Shaping a nanobody against an actinomycete acyltransferase

The starting design was a 117-residue nanobody, modelled against an acyltransferase from Actinomycetes with all three of its CDR loops and part of its framework in contact. Every structure and binding outcome here comes from prediction, with nothing measured.

Target sequence: MSSLVRPGVIFRDRKVSIGSGSTVNYRCIFDNRVGVEVGNSVGIGIGVVFLNTDHNTDDPASRAGKSIWGPISVGDGAFIGSGSTILPGVSIGEGCVIGAGAVVTKDCLPHGLYAGTPAKRIRDLPLPSADTERALNVG

Starting nanobody: EVQLVESGGGLVQPGGSLRLSCAASGGTFSTNHMGWFRQAPGKEREFVAAIFLRSGFAAYADSVKGRFTISADNSKNTAYLQMNSLKPEDTAVYYCAKKGDGIFQDWGQGTLVTVSS

Predicted complex (target, then binder):
């Protein structure tokens, strides 16, 4: 099972892993200087931005100060809505749904719907059933 | 509060090898990732390697790819950096970093690696 990357996706570096069955839709941007890991069966919407880099802002004469780095991971089965931005160091748990246009600033615990700017957990999503787990393990 | 302690640095001749260790105390490795950075005198801190603990995916800076290998032992809360074919330009203080909730801001003392004939 392979992954699918649609046209217009930009990778700043080769430090990316995209698992089987995953789709990266049109015009996503990976600022992946220290790594972005995308798991299996992940759906990534149009124009999602993954940021590995930020800046220290303490100096008023130069707010874009020294670089700050944070790898990103996206757990299996997650769905990231179009237009979302994922900040450095964020881990999105398995089975999460990120609402369109969200700005994800903190880790997302598994099987949750997160939305907004900044993204907050809106509700829990259904967990895998015993039948679903058995089907996946037969595999 | 998780504290990271780097060790294994030292003086080595060009072409030699060292293995750095990064032990976590006061907590455990998360299911996320672990990284190594380095800073040479007078230069900005730069990325060396990261490992994503769930998948085992590892990312490396171009300058070290093929020579360095990052690994982790979750049972010992320890990450390792195996450095082979060392060059004088690898001379730096090496820092490990673990991302919790937020960004990497606290760097320990680091471990000095000097590559010199």

Residues are numbered sequentially along each chain, not by an antibody scheme. In CDR2, the binder's Phe52 lay across the target's Gly35, Val36, Glu37, Pro71 and Ser73, while Arg54 and Ser55 bonded to that same glutamate. The binder's Phe47, Phe57 and Ala59 gathered around the target's Lys15. CDR1 reached the target's Pro71 and Ser91, and CDR3 its Ile68, Pro71, Gly89 and Asp107. Mutations were always made on the binder, in the best design so far, called the current lead.

The first design combined Phe52 to Gly, Lys99 to Arg and Phe104 to Trp. Phe52 covered the patch just described, Lys99 held the target's Gly89 and Asp107, and Phe104 rested on its Pro71. Compared with the starting lead, this binder showed a large loss of predicted affinity. It had no reliable placement on the target. Removing a broadly buried ring is a plausible cause, though the three mutations cannot be separated.

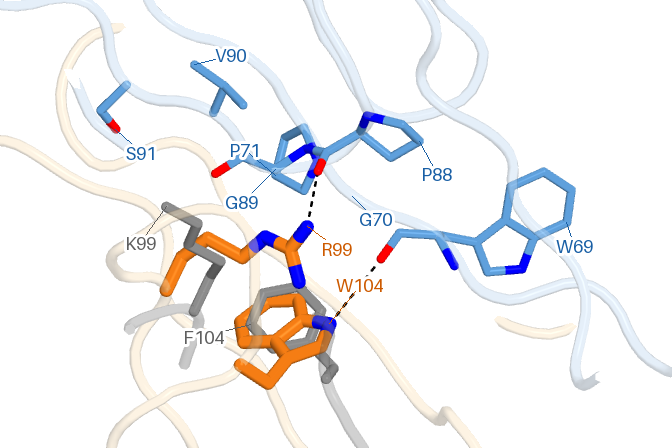
Lys99 to Arg and Phe104 to Trp near the target's Trp69, Pro71 and Gly89, with old side chains gray, new ones orange and target residues blue. The close-ups each come from a single predicted structure, whose polar contacts are dashed; the text counts only contacts that most of the models share.

The next design changed Phe52 to Arg and Phe104 to Trp, both residues that touched the target's Pro71, and Gln105 to Trp, which had no lasting contact. In the modelled complex, it bound far less favorably than the current lead. Again no dependable pose emerged. Arginine may be a poor substitute for a flat, nonpolar ring, but Trp104 was also common to both designs.

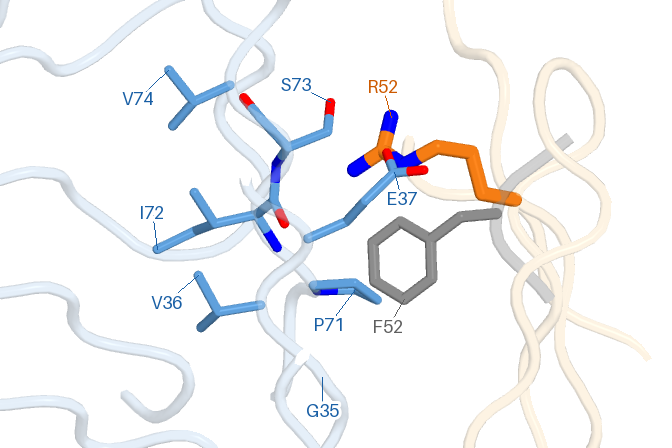
Phe52 to Arg, laid onto the earlier pose, beside the target's Val36, Glu37, Pro71 and Ser73.

Then came Asn32 to Ser, Phe104 to Arg and Gln105 to Asp. Asn32 had hydrogen-bonded to the target's Ser91, Phe104 sat on its Pro71, and Gln105 was free. Predicted affinity went up, and this became the current lead. Arg104 formed a salt bridge with the target's Asp58, Ser32 only grazed Ser91, and Asp105 stayed unengaged. The binder's His33 gained hydrogen bonds to the target backbone at Pro71 and Gly89, and its Asp62 no longer sat near the like-charged target Asp13. Better charge pairing and a better seated histidine may both have helped.

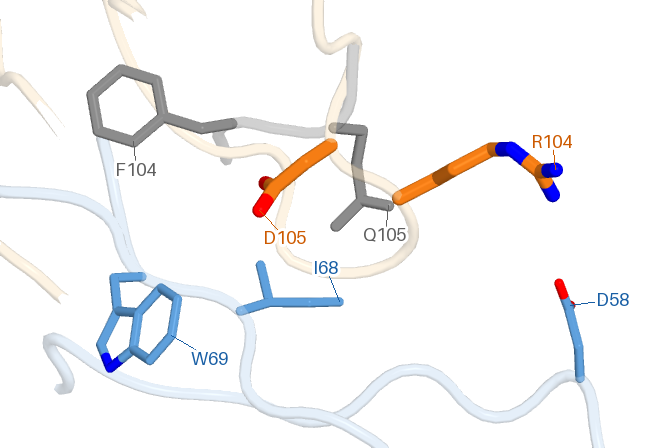
Phe104 to Arg and Gln105 to Asp, with the old binder laid onto the new pose, near the target's Asp58, Ile68 and Trp69.

Phe57 to Leu, Ala59 to Gly and Lys99 to Arg followed. Phe57 had spanned the target's Lys15, Val16 and Ser17, Ala59 touched Lys15, and Lys99 met Gly89 and Asp107. The variant's computed affinity decreased relative to the current lead. Arg99 kept the salt bridge to Asp107, but Leu57 lost Ser17 and Gly59 hardly reached Lys15. The binder shifted and His33 lost its backbone bonds, suggesting that thinner contact at one edge can unsettle the rest.

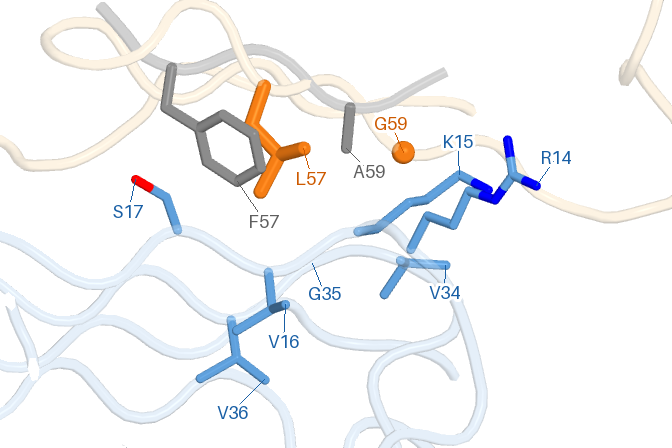
Phe57 to Leu and Ala59 to Gly beside the target's Lys15, Val16 and Ser17.

Another design made Ala58 to Thr and Gly102 to Thr, at positions without steady contacts, and Arg104 to Phe, at the salt bridge to the target's Asp58. Carrying these, the binder was expected to attach less firmly. Phe104 nestled against the target's Val34, Trp69 and Pro71, Thr102 touched its Gly89, and Thr58 touched nothing consistently. However, the pose moved, the His33 backbone bonds vanished and the clash of like charges at the target's Asp13 returned. The added packing apparently did not repay those losses.

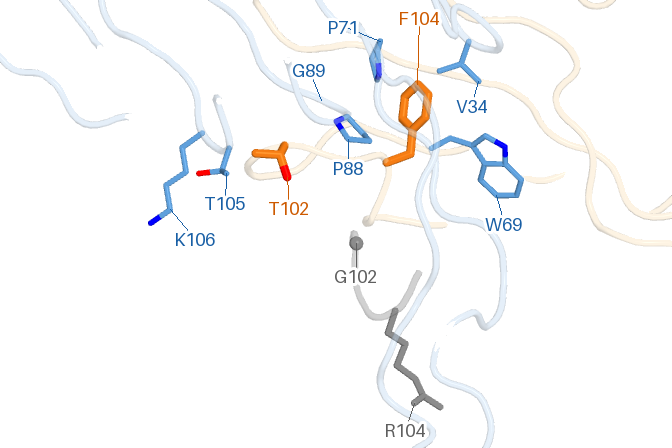
Arg104 to Phe and Gly102 to Thr, with the old binder laid onto the new pose, near the target's Val34, Trp69, Pro71 and Gly89.

Ser32 to Gly was then paired with Gly100 to Met. The serine had only brushed the target's Ser91, and the glycine its Trp69 and Gly70. Against the current lead, this binder showed a gain in predicted affinity and took its place. Met100 lay against Trp69 and made a backbone-to-backbone hydrogen bond with it, Gly32 skimmed Ser73 and Ser91, and the binder's Arg54 picked up the target's Gly39. Methionine's flexible, nonpolar chain suits an aromatic surface, though the pair shares the credit.

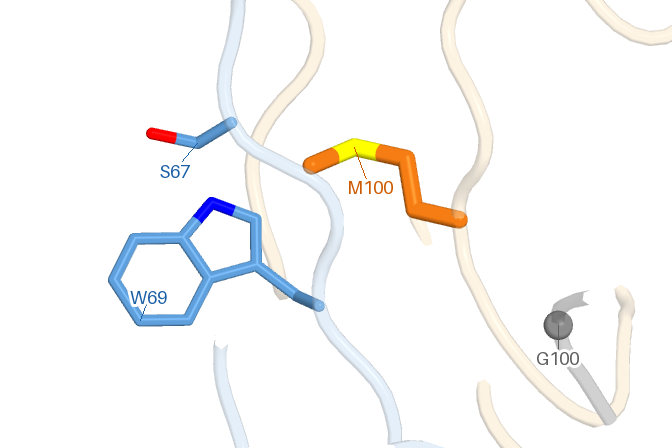
Gly100 to Met, with the old binder laid onto the new pose, beside the target's Ser67 and Trp69.

The following design tried Gly32 to Thr, Phe57 to His and Met100 to Arg. The old residues had sat, respectively, near the target's Ser73 and Ser91, along Lys15 to Ser17, and on Trp69. In the predicted complex, the variant bound much less favorably than the current lead. Thr32 hydrogen-bonded to both serines, but His57 kept only faint contacts and Arg100 left Trp69. The pose shifted, breaking the Arg54 bridge to the target's Glu37. New hydrogen bonds seemingly could not replace two nonpolar anchors.

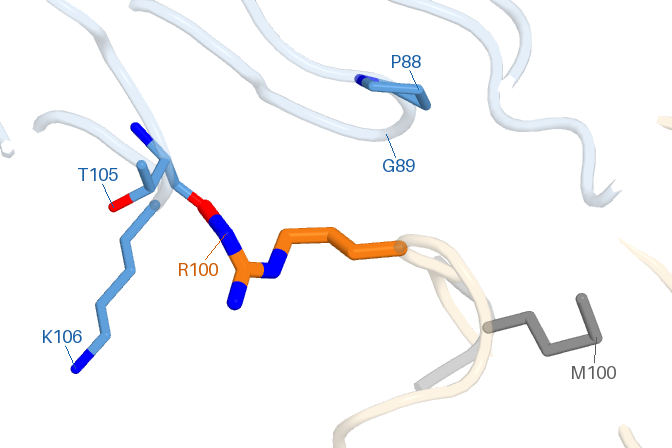
Met100 to Arg, with the old binder laid onto the new pose, near the target's Pro88, Gly89, Thr105 and Lys106.

Next, Thr31 to Ser altered a residue with no regular partner, and Met100 to Gly altered the one on the target's Trp69. Computed affinity went down. Ser31 remained idle, while Gly100 lost both the packing and the backbone bond. The neighboring Asp101 and Ile103 also let go of the target's Ile68 and Asn56, so methionine may help position the whole loop.

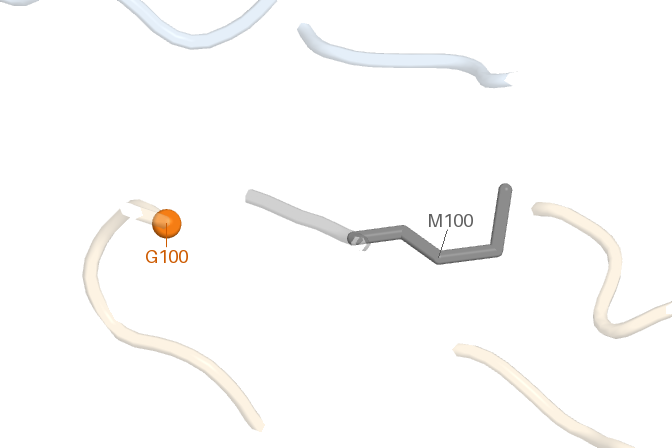
Met100 to Gly, with the old binder laid onto the new pose and no target residue close enough to draw.

Phe52 to Ser, Arg54 to Asn and Lys98 to Arg came together. Phe52 occupied its usual patch, Arg54 by now bridged the target's Glu37 and Asp76, and Lys98 bonded to its Ser91 and Asp107. Predicted affinity fell sharply relative to the current lead. The complex could not be modelled with confidence. Giving up both the ring and a charge facing two acids is the likely explanation.

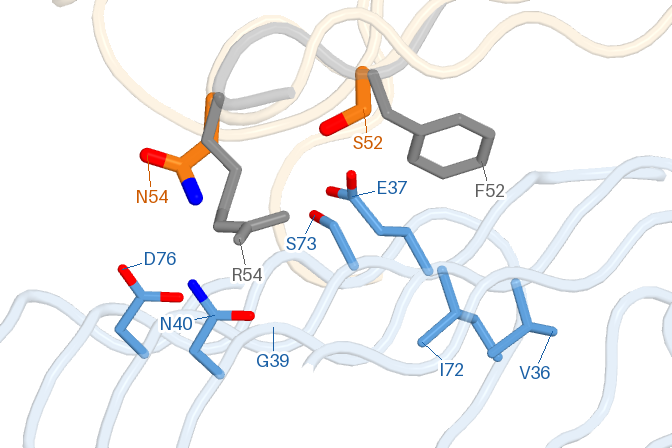
Phe52 to Ser and Arg54 to Asn, laid onto the earlier pose, near the target's Val36, Glu37, Ser73 and Asp76.

Ala50 to Leu was combined with Arg54 to Leu. The alanine had touched the target's Pro71, and the arginine its Glu37, Gly39 and Asp76. With these mutations, the binder was expected to hold far less firmly. No trustworthy pose was found. Leucine cannot pair with acidic residues, and at position 50 it may also have been too bulky.

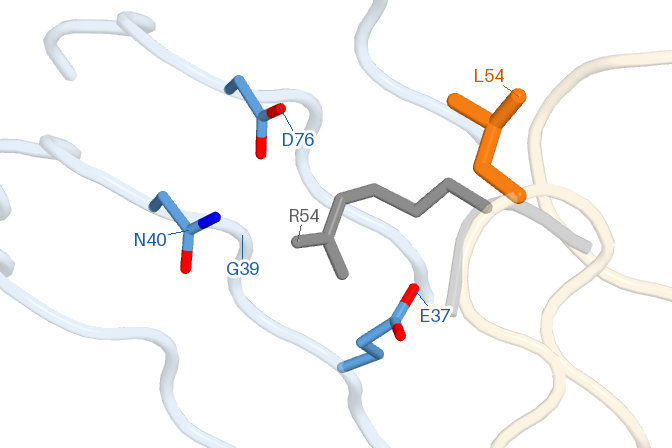
Arg54 to Leu, laid onto the earlier pose, near the target's Glu37, Gly39 and Asp76.

The next pair was Gly32 to Ala, beside the target's Ser73 and Ser91, and Phe57 to Met, on its Lys15 to Ser17 stretch. Compared with the current lead, this binder lost predicted affinity. Met57 reached the same residues as the ring had, and Ala32 made only light contact, so the mutated sites explain little. Elsewhere, Arg54 lost its bridge to the target's Glu37, Ala50 left Pro71 and Phe52 left Ser73, hinting at a subtly poorer fit.

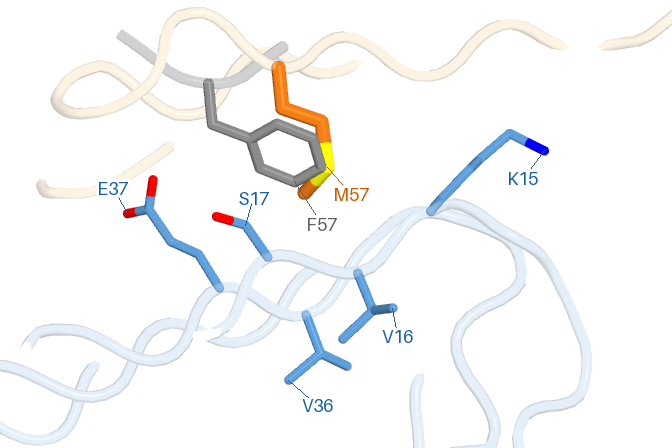
Phe57 to Met beside the target's Lys15, Val16 and Ser17.

Gly32 to Ser then went in with His33 to Tyr. While Gly32 made little contact, His33 hydrogen-bonded to the target's Ser73 and Ser91 and to the backbone of its Pro71 and Gly89. In the model, this variant bound less favorably than the current lead. Ser32 bonded to Ser91, and Tyr33 still touched Pro71 and Gly89, but of the histidine's hydrogen bonds it kept only that to Gly89. A compact ring with two nitrogens probably suits this polar niche better.

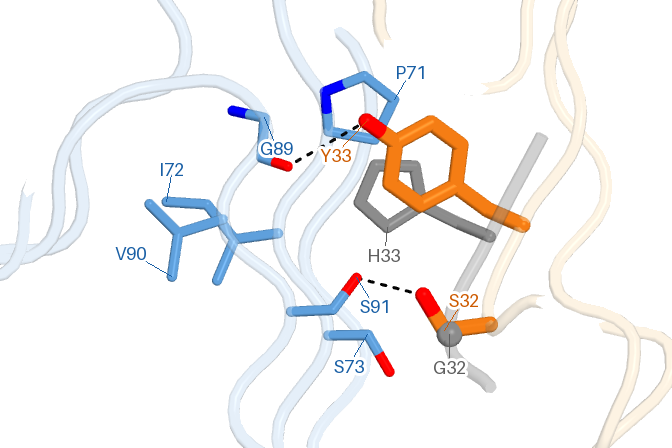
His33 to Tyr and Gly32 to Ser near the target's Pro71, Ser73, Gly89 and Ser91.

Another design joined Thr31 to Ser, away from any steady contact, with Phe52 to Leu, on the patch around the target's Val36 and Pro71. Predicted affinity dropped steeply. Ser31 again found no partner. Leu52 kept most of the ring's contacts but missed Ser73, the binder shifted, and both the His33 bond to Ser73 and the Arg54 bridge to Glu37 broke. Ser31 had already appeared in a milder loss, which points to leucine: being nonpolar seems insufficient without the ring's breadth.

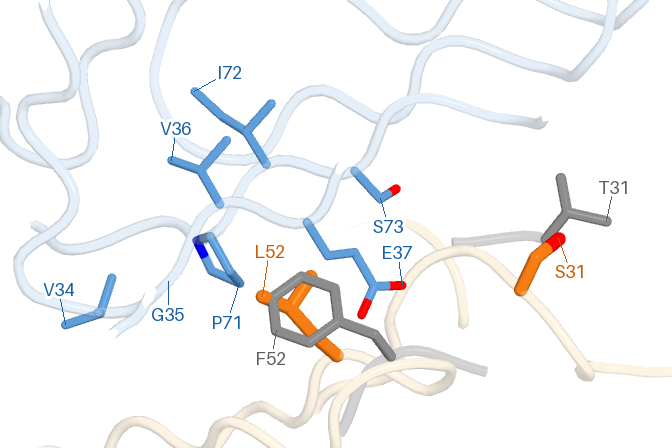
Phe52 to Leu and Thr31 to Ser, with the target's Val36, Glu37, Pro71 and Ser73.

Ser30 to Tyr, Ser55 to Thr and Met100 to Gly were tried next. Ser30 had been free, Ser55 bonded to the target's Glu37, and Met100 leaned on its Trp69. The variant's modelled affinity decreased relative to the current lead. Tyr30 reached the target's Ser91 and Thr55 preserved the bond to Glu37. This time Gly100 kept the backbone bond to Trp69 and lost only the packing, suggesting that the methionine side chain matters in itself.

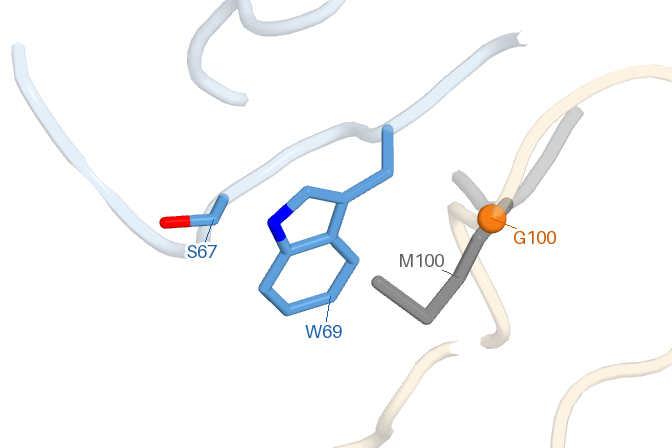
Met100 to Gly beside the target's Ser67 and Trp69.

Then came Gly32 to Gln, Phe52 to Lys and Met100 to Ile, replacing residues that lay by the target's Ser91, Pro71 and Trp69 respectively. Carrying them, the binder was predicted to attach much less firmly. Its position was too uncertain to read contacts from. The result fits the other replacements of Phe52, although the longer glutamine and branched isoleucine may have contributed.

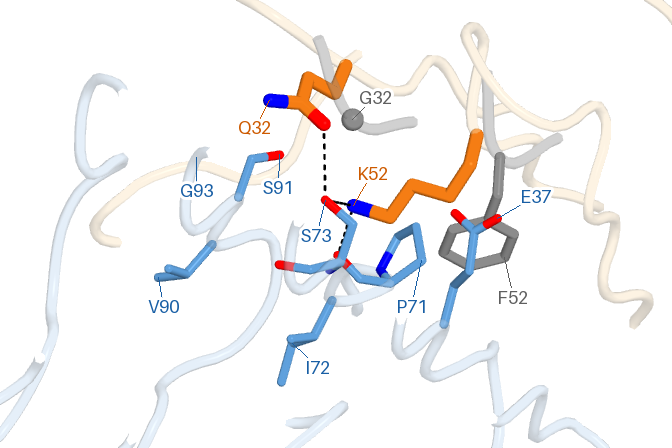
Phe52 to Lys and Gly32 to Gln near the target's Glu37, Pro71, Ser73 and Ser91.

Lys99 to Ile and Met100 to Tyr changed neighbors that touched the target's Gly89 and Trp69. Beside the current lead, this binder showed a large loss of computed affinity. Ile99 made only glancing contacts, Tyr100 had no stable partner, and His33 lost its bond to the target's Ser73. Stiffer side chains may be unable to follow this surface as lysine and methionine did.

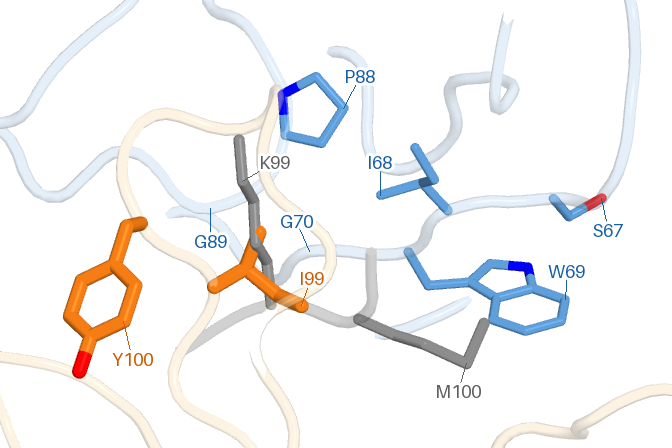
Lys99 to Ile and Met100 to Tyr near the target's Trp69, Gly70 and Gly89.

A further design combined Phe52 to Thr, Arg54 to Asn and Ile103 to Ala. Phe52 and Arg54 had flanked the target's Glu37, and Ile103 rested on its Asn56 and Asp58. In the modelled complex, the variant bound far less favorably than the current lead. Thr52 touched only Glu37, Asn54 lost the target altogether, and Ala103 scarcely reached Asn56. All three shorter side chains gave up contact, which probably accounts for the drop.

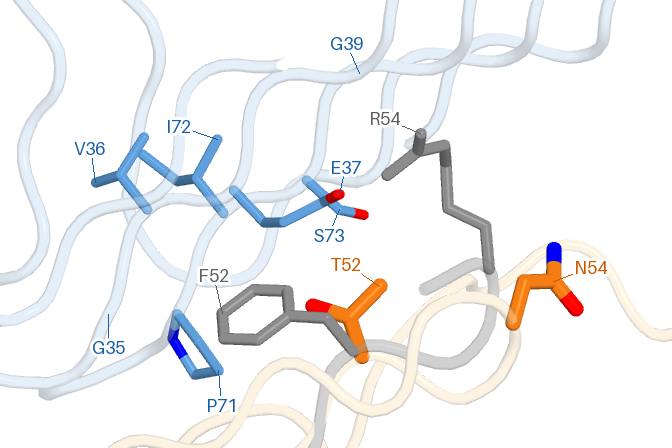
Phe52 to Thr and Arg54 to Asn near the target's Val36, Glu37, Gly39 and Pro71.

The best design overall was the sixth, which differed from the start by Asn32 to Gly, Gly100 to Met, Phe104 to Arg and Gln105 to Asp. It had a confidently modelled interface and was predicted to bind far better than the starting nanobody.

Final nanobody: EVQLVESGGGLVQPGGSLRLSCAASGGTFSTGHMGWFRQAPGKEREFVAAIFLRSGFAAYADSVKGRFTISADNSKNTAYLQMNSLKPEDTAVYYCAKKMDGIRDDWGQGTLVTVSS

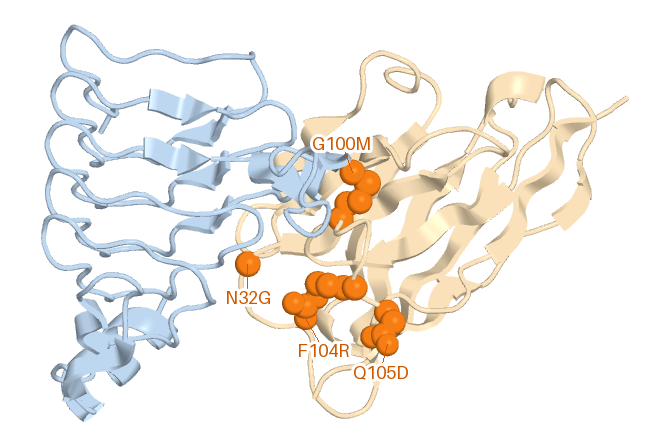
The final complex, with the target pale blue, the binder pale orange and side chains that differ from the start as orange spheres.

For this target, the predictions favor a binder with phenylalanine at position 52, spread over the target's Gly35 to Glu37, Pro71 and Ser73. Every design that replaced it fared far worse. Around it they favor His33 for hydrogen bonds to the target's backbone and serines, Arg54 facing the acidic Glu37 and Asp76, Phe57 along Lys15 to Ser17, and a flexible, nonpolar Met100 on Trp69. The binder's Lys98 supplied a positive charge for the target's Asp107. Glycine at 32 and arginine at 104 belonged to the preferred combination, but neither was tested alone, and the Arg104 salt bridge was not among the final contacts.

The predictions disfavor shrinking the nonpolar anchors, making them charged or polar, or removing the charge at 54. They also caution against chasing extra contacts, since designs that added them while disturbing His33, Arg54 or Met100 were expected to bind less well.